The target is an AraC family transcriptional regulator from Pseudomonadota, possibly a single domain of it: MNSPPRDGVLQVSPLLRELIAQLATLAPEGEETKRHALLRALFLEELSLQPQLALHLPWPMEARMADICRQLVITPADDRGIEIWADSLSISAKTFQRHFTQQTGITFGQWKQRLRLLSSIPLLLAGNSIIHAAFESGYESHSAYSVAFKKLFGVSPSRFTL

The starting binder is a nanobody, numbered sequentially along its chain: QVQLVESGGGSVQAGGSLRLSCAASGRTDSLKAMAWFRQAPGKERENVAVISLLLGFAYYAESVKGRFTISRDNAKNTVYLQMNSLKPEDTAVYYCAASDRSLRSIDDPSDYDYWGQGTQVTVSS

In silico complex, binder last:
Amino acid sequence: MNSPPRDGVLQVSPLLRELIAQLATLAPEGEETKRHALLRALFLEELSLQPQLALHLPWPMEARMADICRQLVITPADDRGIEIWADSLSISAKTFQRHFTQQTGITFGQWKQRLRLLSSIPLLLAGNSIIHAAFESGYESHSAYSVAFKKLFGVSPSRFTL
Amino acid sequence: QVQLVESGGGSVQAGGSLRLSCAASGRTDSLKAMAWFRQAPGKERENVAVISLLLGFAYYAESVKGRFTISRDNAKNTVYLQMNSLKPEDTAVYYCAASDRSLRSIDDPSDYDYWGQGTQVTVSS
Repeated sequence: MNSPPRDGVLQVSPLLRELIAQLATLAPEGEETKRHALLRALFLEELSLQPQLALHLPWPMEARMADICRQLVITPADDRGIEIWADSLSISAKTFQRHFTQQTGITFGQWKQRLRLLSSIPLLLAGNSIIHAAFESGYESHSAYSVAFKKLFGVSPSRFTL
Repeated sequence: QVQLVESGGGSVQAGGSLRLSCAASGRTDSLKAMAWFRQAPGKERENVAVISLLLGFAYYAESVKGRFTISRDNAKNTVYLQMNSLKPEDTAVYYCAASDRSLRSIDDPSDYDYWGQGTQVTVSS
């Protein structure tokens, strides 16, 4: 069961949430401190150990919709719309959206947006520029990415760059 | 820039198991995904499994789901394919592939920038 999201806050594991907050607060302006490097390494390790639990994305119960979500977590920049995915299940986009929302509590578009923003944090922590992280996450503009990122995480992406 | 070397192929009887390895070397810190593809004689190369190096999620082709497992060892820059309950239909050359871009399609070979030379897997009846 997924609780309604709070304004500007993504539902992630308590450890991952605290790591995001600490990394955003400790953004280096020069050489990375030892503490920041350890926090960054722990963040990446947590994602690799339990990615479905660490992200807390609500997951649809129907196997075929779950498979679509599994594919999308591999390809966050996939820009295919709900119409194409619904066609692959031989249902209308309206029916897809209704079932998806009933099972996850959010729209398919909201789900994809959350995934793209979450997937961008490892890119930022690895030293990619904000423009690069935005593009690799399926955004076409720096400003749209930064606004959405800040709305979801409460801080700008610049707090995560090395 | 990135070299991929597969190992672990061979011959096995139906119902048996094999474990393939793919060691990546060179500029591996930029890799976003690694995958296994396979090609049987006279057939097109097809995706078998993909692992996201960013988020750690795995995807499997329907034909291997429940039988094959992809995993990684970040310390060695190595990805594995554990193949259980092998069938003669699994006979193919298996290729490791990798991308330093975010994938737009799991199964399109053109999304993968780097390829190994392949390792033969043969499953006898």

All structures and outcomes here are computed predictions, and none has been checked by experiment.

## V50L and R101Y

When it came to V50L in CDR2 and R101Y in CDR3, predicted binding got much worse. Binder V50 had rested against target I74, while R101 only grazed target E136. The variant could not be placed reliably on the target. Leucine branches farther from the backbone than valine and may have fitted poorly against I74, but the swap of a charge for an aromatic ring at 101 could also have been responsible.

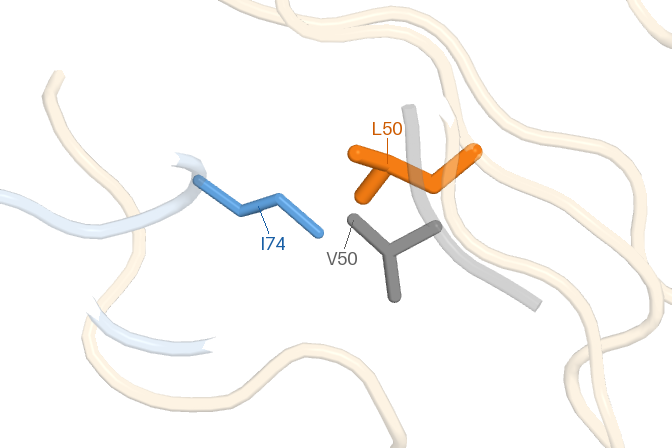
V50L beside target I74, with the old side chain in gray, the new one in orange and target residues in blue. In every panel, a dashed line is a polar contact in that particular model; only those that persist from model to model count as bonds in the text.

## L55P and F57Y

The variant with L55P and F57Y, both in CDR2, had a far looser predicted grip than before. Binder L55 had touched target S119, and F57 had lain across target P51, Q52, L55, V73 and I74. No convincing complex emerged. Proline restricts the backbone and may have bent the loop, while tyrosine's hydroxyl may have lacked a partner on that largely nonpolar patch.

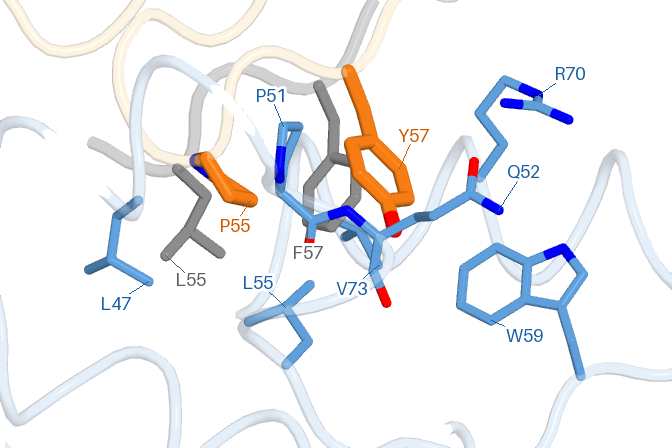
L55P and F57Y, with target residues including P51, Q52, L55 and V73.

## V50I and S52N

Adding V50I and S52N to CDR2 was expected to make binding tighter. Binder I50 kept valine's contact with target I74. Serine 52 had only brushed I74, whereas asparagine settled against it and hydrogen-bonded to the backbone of target V73. The longer reach of the amide plausibly helped anchor the loop, though isoleucine's extra carbon may have contributed too.

Elsewhere, binder R104 gained a salt bridge to target D79, binder L55 met target L55, and framework R72 reached target S48. Binder Y59 left target Q71, and target D67 lost both its salt bridge with binder K65 and its unfavorable proximity to binder E62. This variant became the parent sequence.

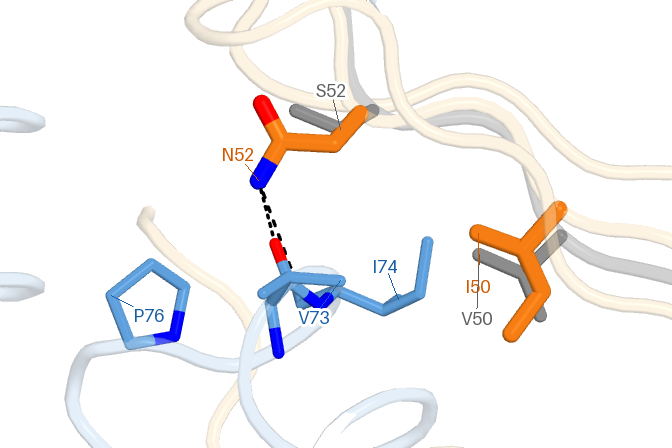
V50I and S52N beside target V73, I74 and P76.

## I50V and L54F

With I50V and L54F in CDR2, the modelled complex held together less tightly than that of the parent sequence. The restored valine still touched target I74. Binder L54 had leaned on target P122 and L123, and phenylalanine kept P122 but exchanged L123 for L47. Next door, binder L55 moved from target L55 and S119 to V73. The larger ring may have displaced the loop, although the smaller side chain at 50 could share the blame.

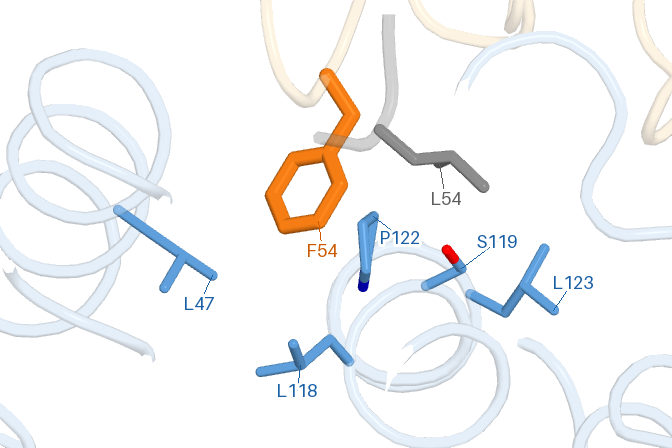
L54F among target L47, L118, S119, P122 and L123.

## R101F and I106T

R101F and I106T, both in CDR3, yielded a binder predicted to grip much less firmly than the parent sequence. Phenylalanine at 101 was as marginal a neighbor of target E136 as arginine had been. Binder I106 had covered target Q71 and I74, but threonine retained only Q71. A smaller, more polar side chain probably made a poorer partner for I74, though removing arginine's charge near an acidic residue may also have mattered.

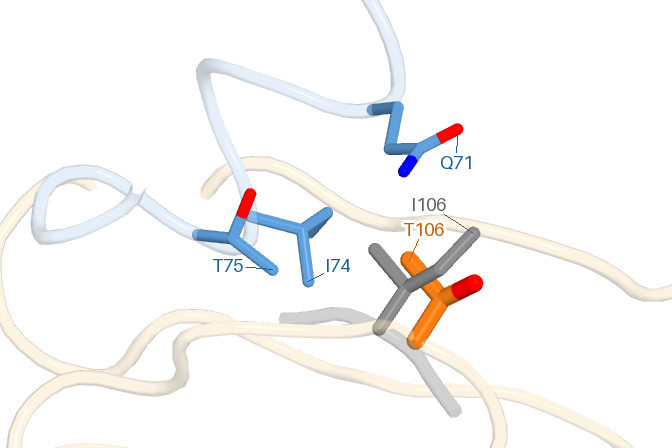
I106T next to target Q71, I74 and T75.

## K32Y and L103I

For K32Y in CDR1 with L103I in CDR3, computed binding fell sharply. Binder K32 had lain against target L123, presumably using lysine's hydrocarbon stem, and tyrosine contacted target P76 instead. Isoleucine at 103 preserved leucine's contact with target T75, while binder I106 lost target Q71. The new shapes may have shifted the loops, but these modest rearrangements did not clearly explain so large a drop.

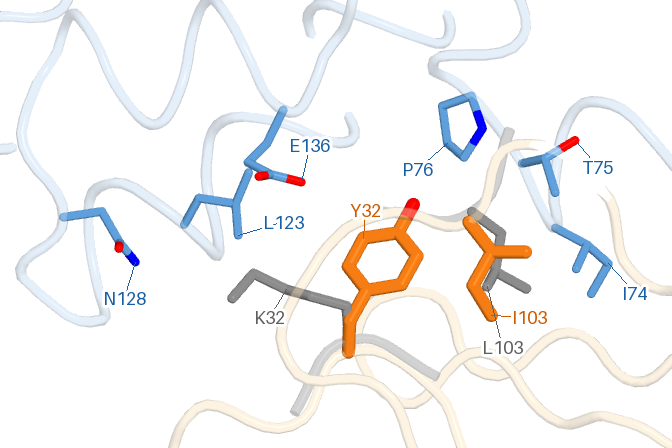
K32Y and L103I, with target residues including T75, P76 and L123.

## L103Y and I106K

The predicted grip of the variant carrying L103Y and I106K in CDR3 was far looser than before. In the parent sequence, L103 and I106 together covered target Q71, I74 and T75. The variant had no dependable binding position. Tyrosine may have been too bulky beside T75, and lysine would have brought a charge close to the nonpolar I74.

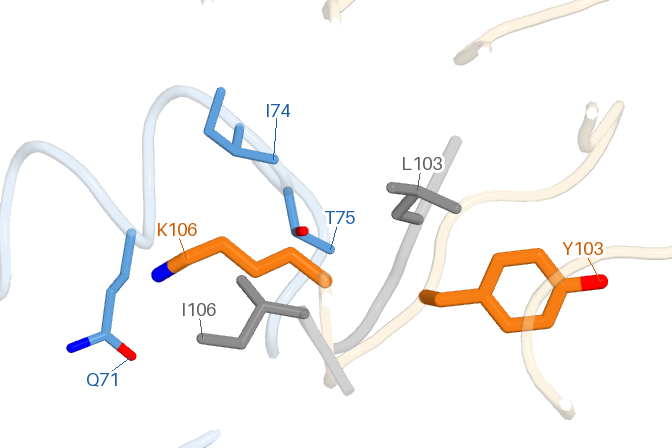
L103Y and I106K near target Q71, I74 and T75.

## L54R and F57R

Putting L54R and F57R into CDR2 was expected to weaken binding greatly. Binder L54 had rested on target P122 and L123, and F57 on target L55 and V73. With arginine at both positions, the binder's placement became uncertain. Burying a charge means stripping away its water, and these hydrophobic partners probably offered nothing in return.

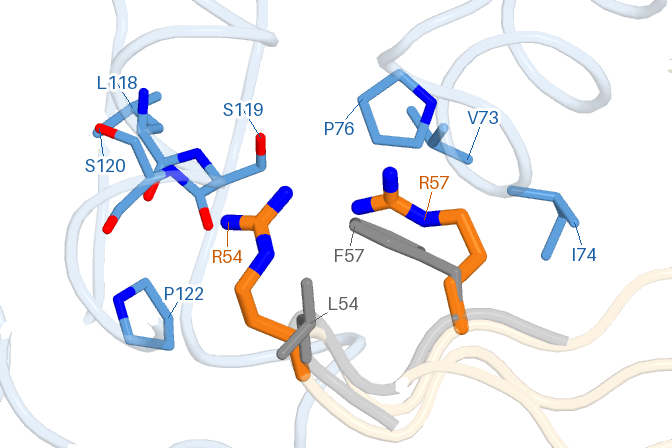
L54R and F57R, with the variant laid onto the earlier design's pose, near target V73, I74, S119 and P122.

## R101K and L103A

The complex with R101K and L103A in CDR3 was modelled as much less tightly bound than that of the parent sequence. Lysine kept the positive charge at 101 but lost even arginine's glancing contact with target E136. Alanine at 103 hardly reached target T75, which leucine had covered. Losing that nonpolar bulk was a plausible cause, though arginine may have had a role that its contacts did not reveal.

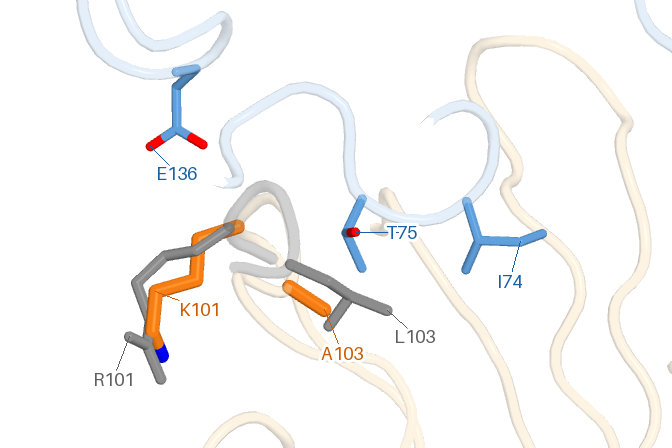
R101K and L103A, with target I74, T75 and E136.

## N52Q and L55I

N52Q and L55I in CDR2 gave a binder with a much weaker predicted hold than the parent sequence. Glutamine, one carbon longer than asparagine, hydrogen-bonded to the backbone of target I74 instead of V73. Isoleucine at binder position 55 left target L55 and S119 for P122. Binder R104 lost its salt bridge to target D79, while the early contacts of binder Y59 with target Q71 and binder K65 with target D67 returned. Even these conservative changes seemed enough to reseat the binder.

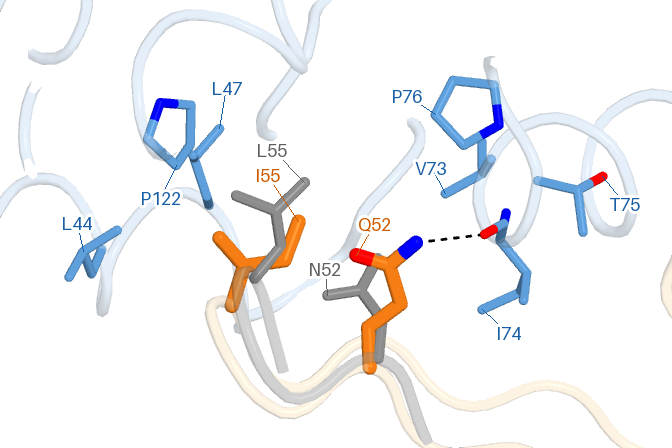
N52Q and L55I, with the old binder laid onto the new pose, near target V73, I74 and P122.

## L55V and I106Y

When it came to L55V in CDR2 and I106Y in CDR3, predicted binding got far worse. Binder L55 had reached target L55 and S119, and I106 had met target Q71 and I74. No trustworthy arrangement was found for the variant. Valine may have been too short for its site, or tyrosine too large for the other.

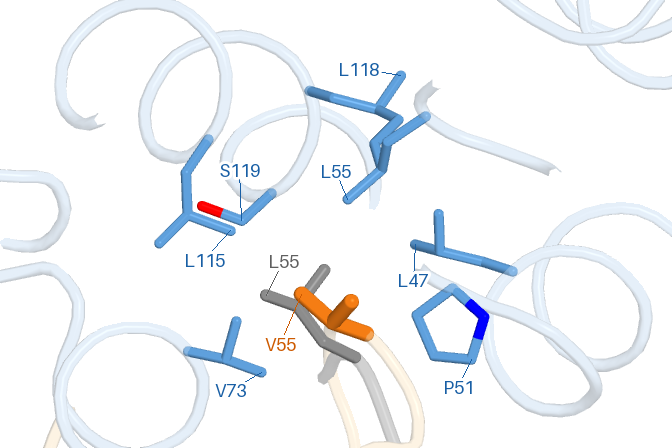
L55V among target residues including L55, L115, L118 and S119.

## K32Y and F57R

The variant combining K32Y in CDR1 with F57R in CDR2 had a far looser computed grip than before. The changes replaced the binder's partner for target L123 and its ring against target L55 and V73, and the complex could not be modelled reliably. Each had already appeared in another poorly performing pair, which cast suspicion on both without separating their effects.

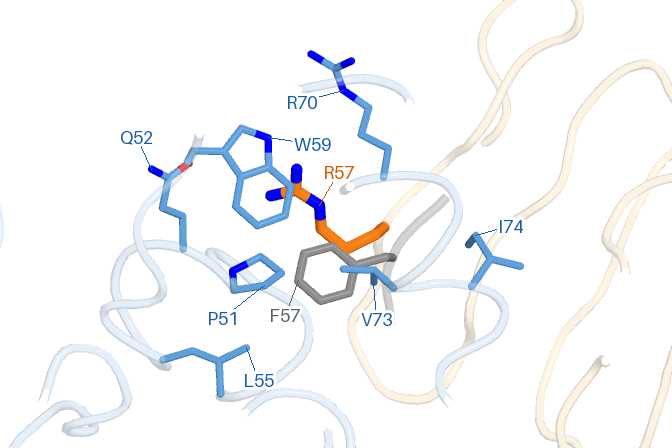
F57R near target residues including P51, Q52, L55 and V73.

## L55I and S102A

Adding L55I in CDR2 and S102A in CDR3 was predicted to make binding much weaker. This time binder I55 traded target L55 and S119 for V73. Binder S102 had hydrogen-bonded to both the side chain and backbone of target E136, whereas alanine made no lasting contact. Binder K32 also left target L123, and R104 lost a hydrogen bond to the backbone of target A77. Alanine probably offered too little to replace serine's bonds, though L55I had accompanied a large drop before.

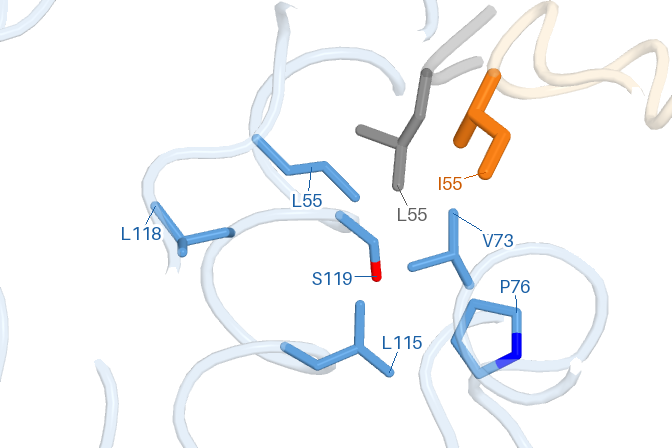
L55I with target residues including L55, V73 and S119.

## D100P and S102I

With D100P and S102I in CDR3, the modelled complex bound more tightly than that of the parent sequence. Isoleucine gave up serine's hydroxyl but kept a hydrogen bond from its own backbone to target E136, and it nestled against target P76, A77 and E136. Unlike alanine, it apparently had enough bulk to compensate.

Binder D100 had only skimmed E136, and proline made no persistent target contact. It may still have helped by stiffening the loop or removing a negative charge near E136. In CDR2, binder L55 exchanged target L55 for L118. Both changes were carried into the new parent sequence.

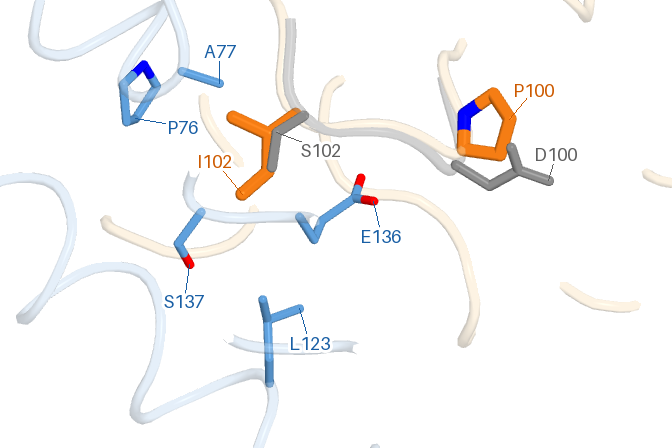
D100P and S102I, with target P76, A77, L123, E136 and S137.

## D29F and F57I

D29F in CDR1 and F57I in CDR2 yielded a binder expected to grip far less firmly than the parent sequence. Position 29 stayed clear of the target with either side chain. Binder F57 had spanned target P51, Q52, L55 and V73, but isoleucine reached only V73. Binder L55 also lost target S119, and R104 lost its salt bridge to target D79. This suggested that the patch needed the ring's breadth as well as its hydrophobicity, although an indirect effect of D29F remained possible.

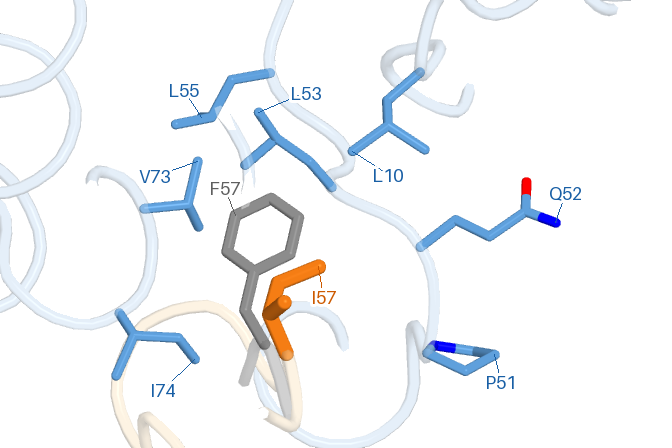
F57I beside target residues including P51, Q52, L55 and V73.

## N52S and L53T

For N52S and L53T in CDR2, predicted binding got worse. Returning to serine removed the hydrogen bond to the backbone of target V73 and left only a faint touch on I74. Binder R104 again lost its salt bridge to target D79. Neither leucine nor threonine at 53 engaged the target, so the result supported a role for N52, though L53T could have altered the loop's shape.

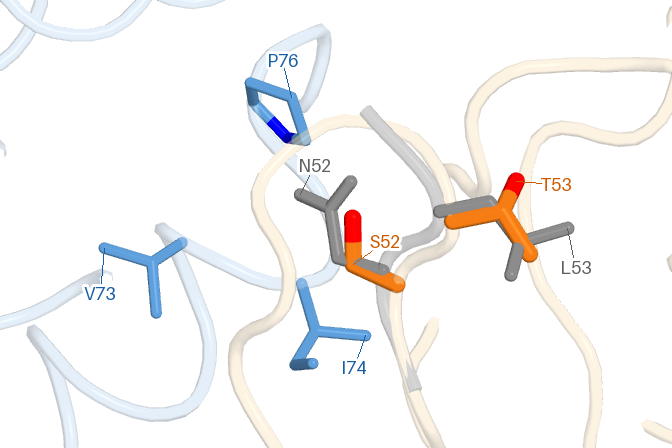
N52S and L53T near target V73, I74 and P76.

## What the target wants

The best design overall carried V50I, S52N, D100P and S102I. It was predicted to bind far better than the starting nanobody, with moderate confidence in its modelled interface.

Its sequence was: QVQLVESGGGSVQAGGSLRLSCAASGRTDSLKAMAWFRQAPGKERENVAIINLLLGFAYYAESVKGRFTISRDNAKNTVYLQMNSLKPEDTAVYYCAASPRILRSIDDPSDYDYWGQGTQVTVSS

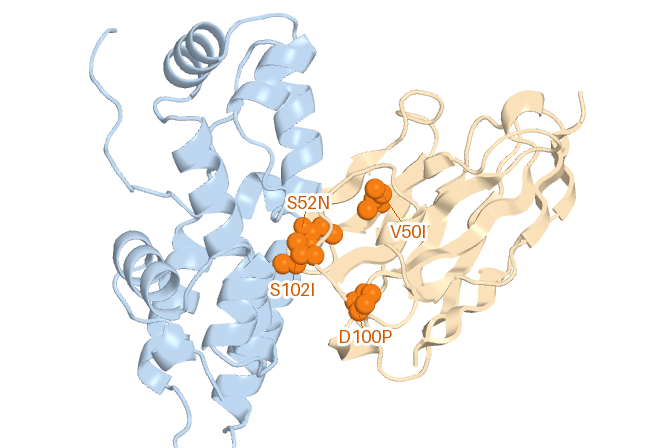
The whole final complex, with the target in pale blue, the binder in pale orange and side chains that differ from the start as orange spheres.

The predictions favored a mostly nonpolar, closely fitted interface built from CDR2 and CDR3. Because changes came in pairs, the preference at any one position remains an inference.

In CDR2, they favored isoleucine at 50 against target I74, and asparagine at 52 to reach the backbone of target V73. Leucines suited position 54, against target P122 and L123, and position 55, against target L118 and S119. Phenylalanine at 57 covered the patch formed by target P51, Q52, L55 and V73.

In CDR3, they favored proline at 100 together with isoleucine at 102, the latter against target P76, A77 and E136. Binder L103 and I106 covered the target's Q71, I74 and T75, while R104 supplied a salt bridge to target D79. Arginine at 101 and CDR1's K32, beside target L123, were best left alone.

The predictions argued against putting charges on the hydrophobic contacts at 54, 57 and 106, shrinking the side chains at 52, 57, 103 and 106, or adding aromatic bulk at 32, 54, 103 and 106. Even similar replacements for binder L55 appeared only in weaker designs, suggesting that this target rewards the exact shape of a side chain as well as its chemistry.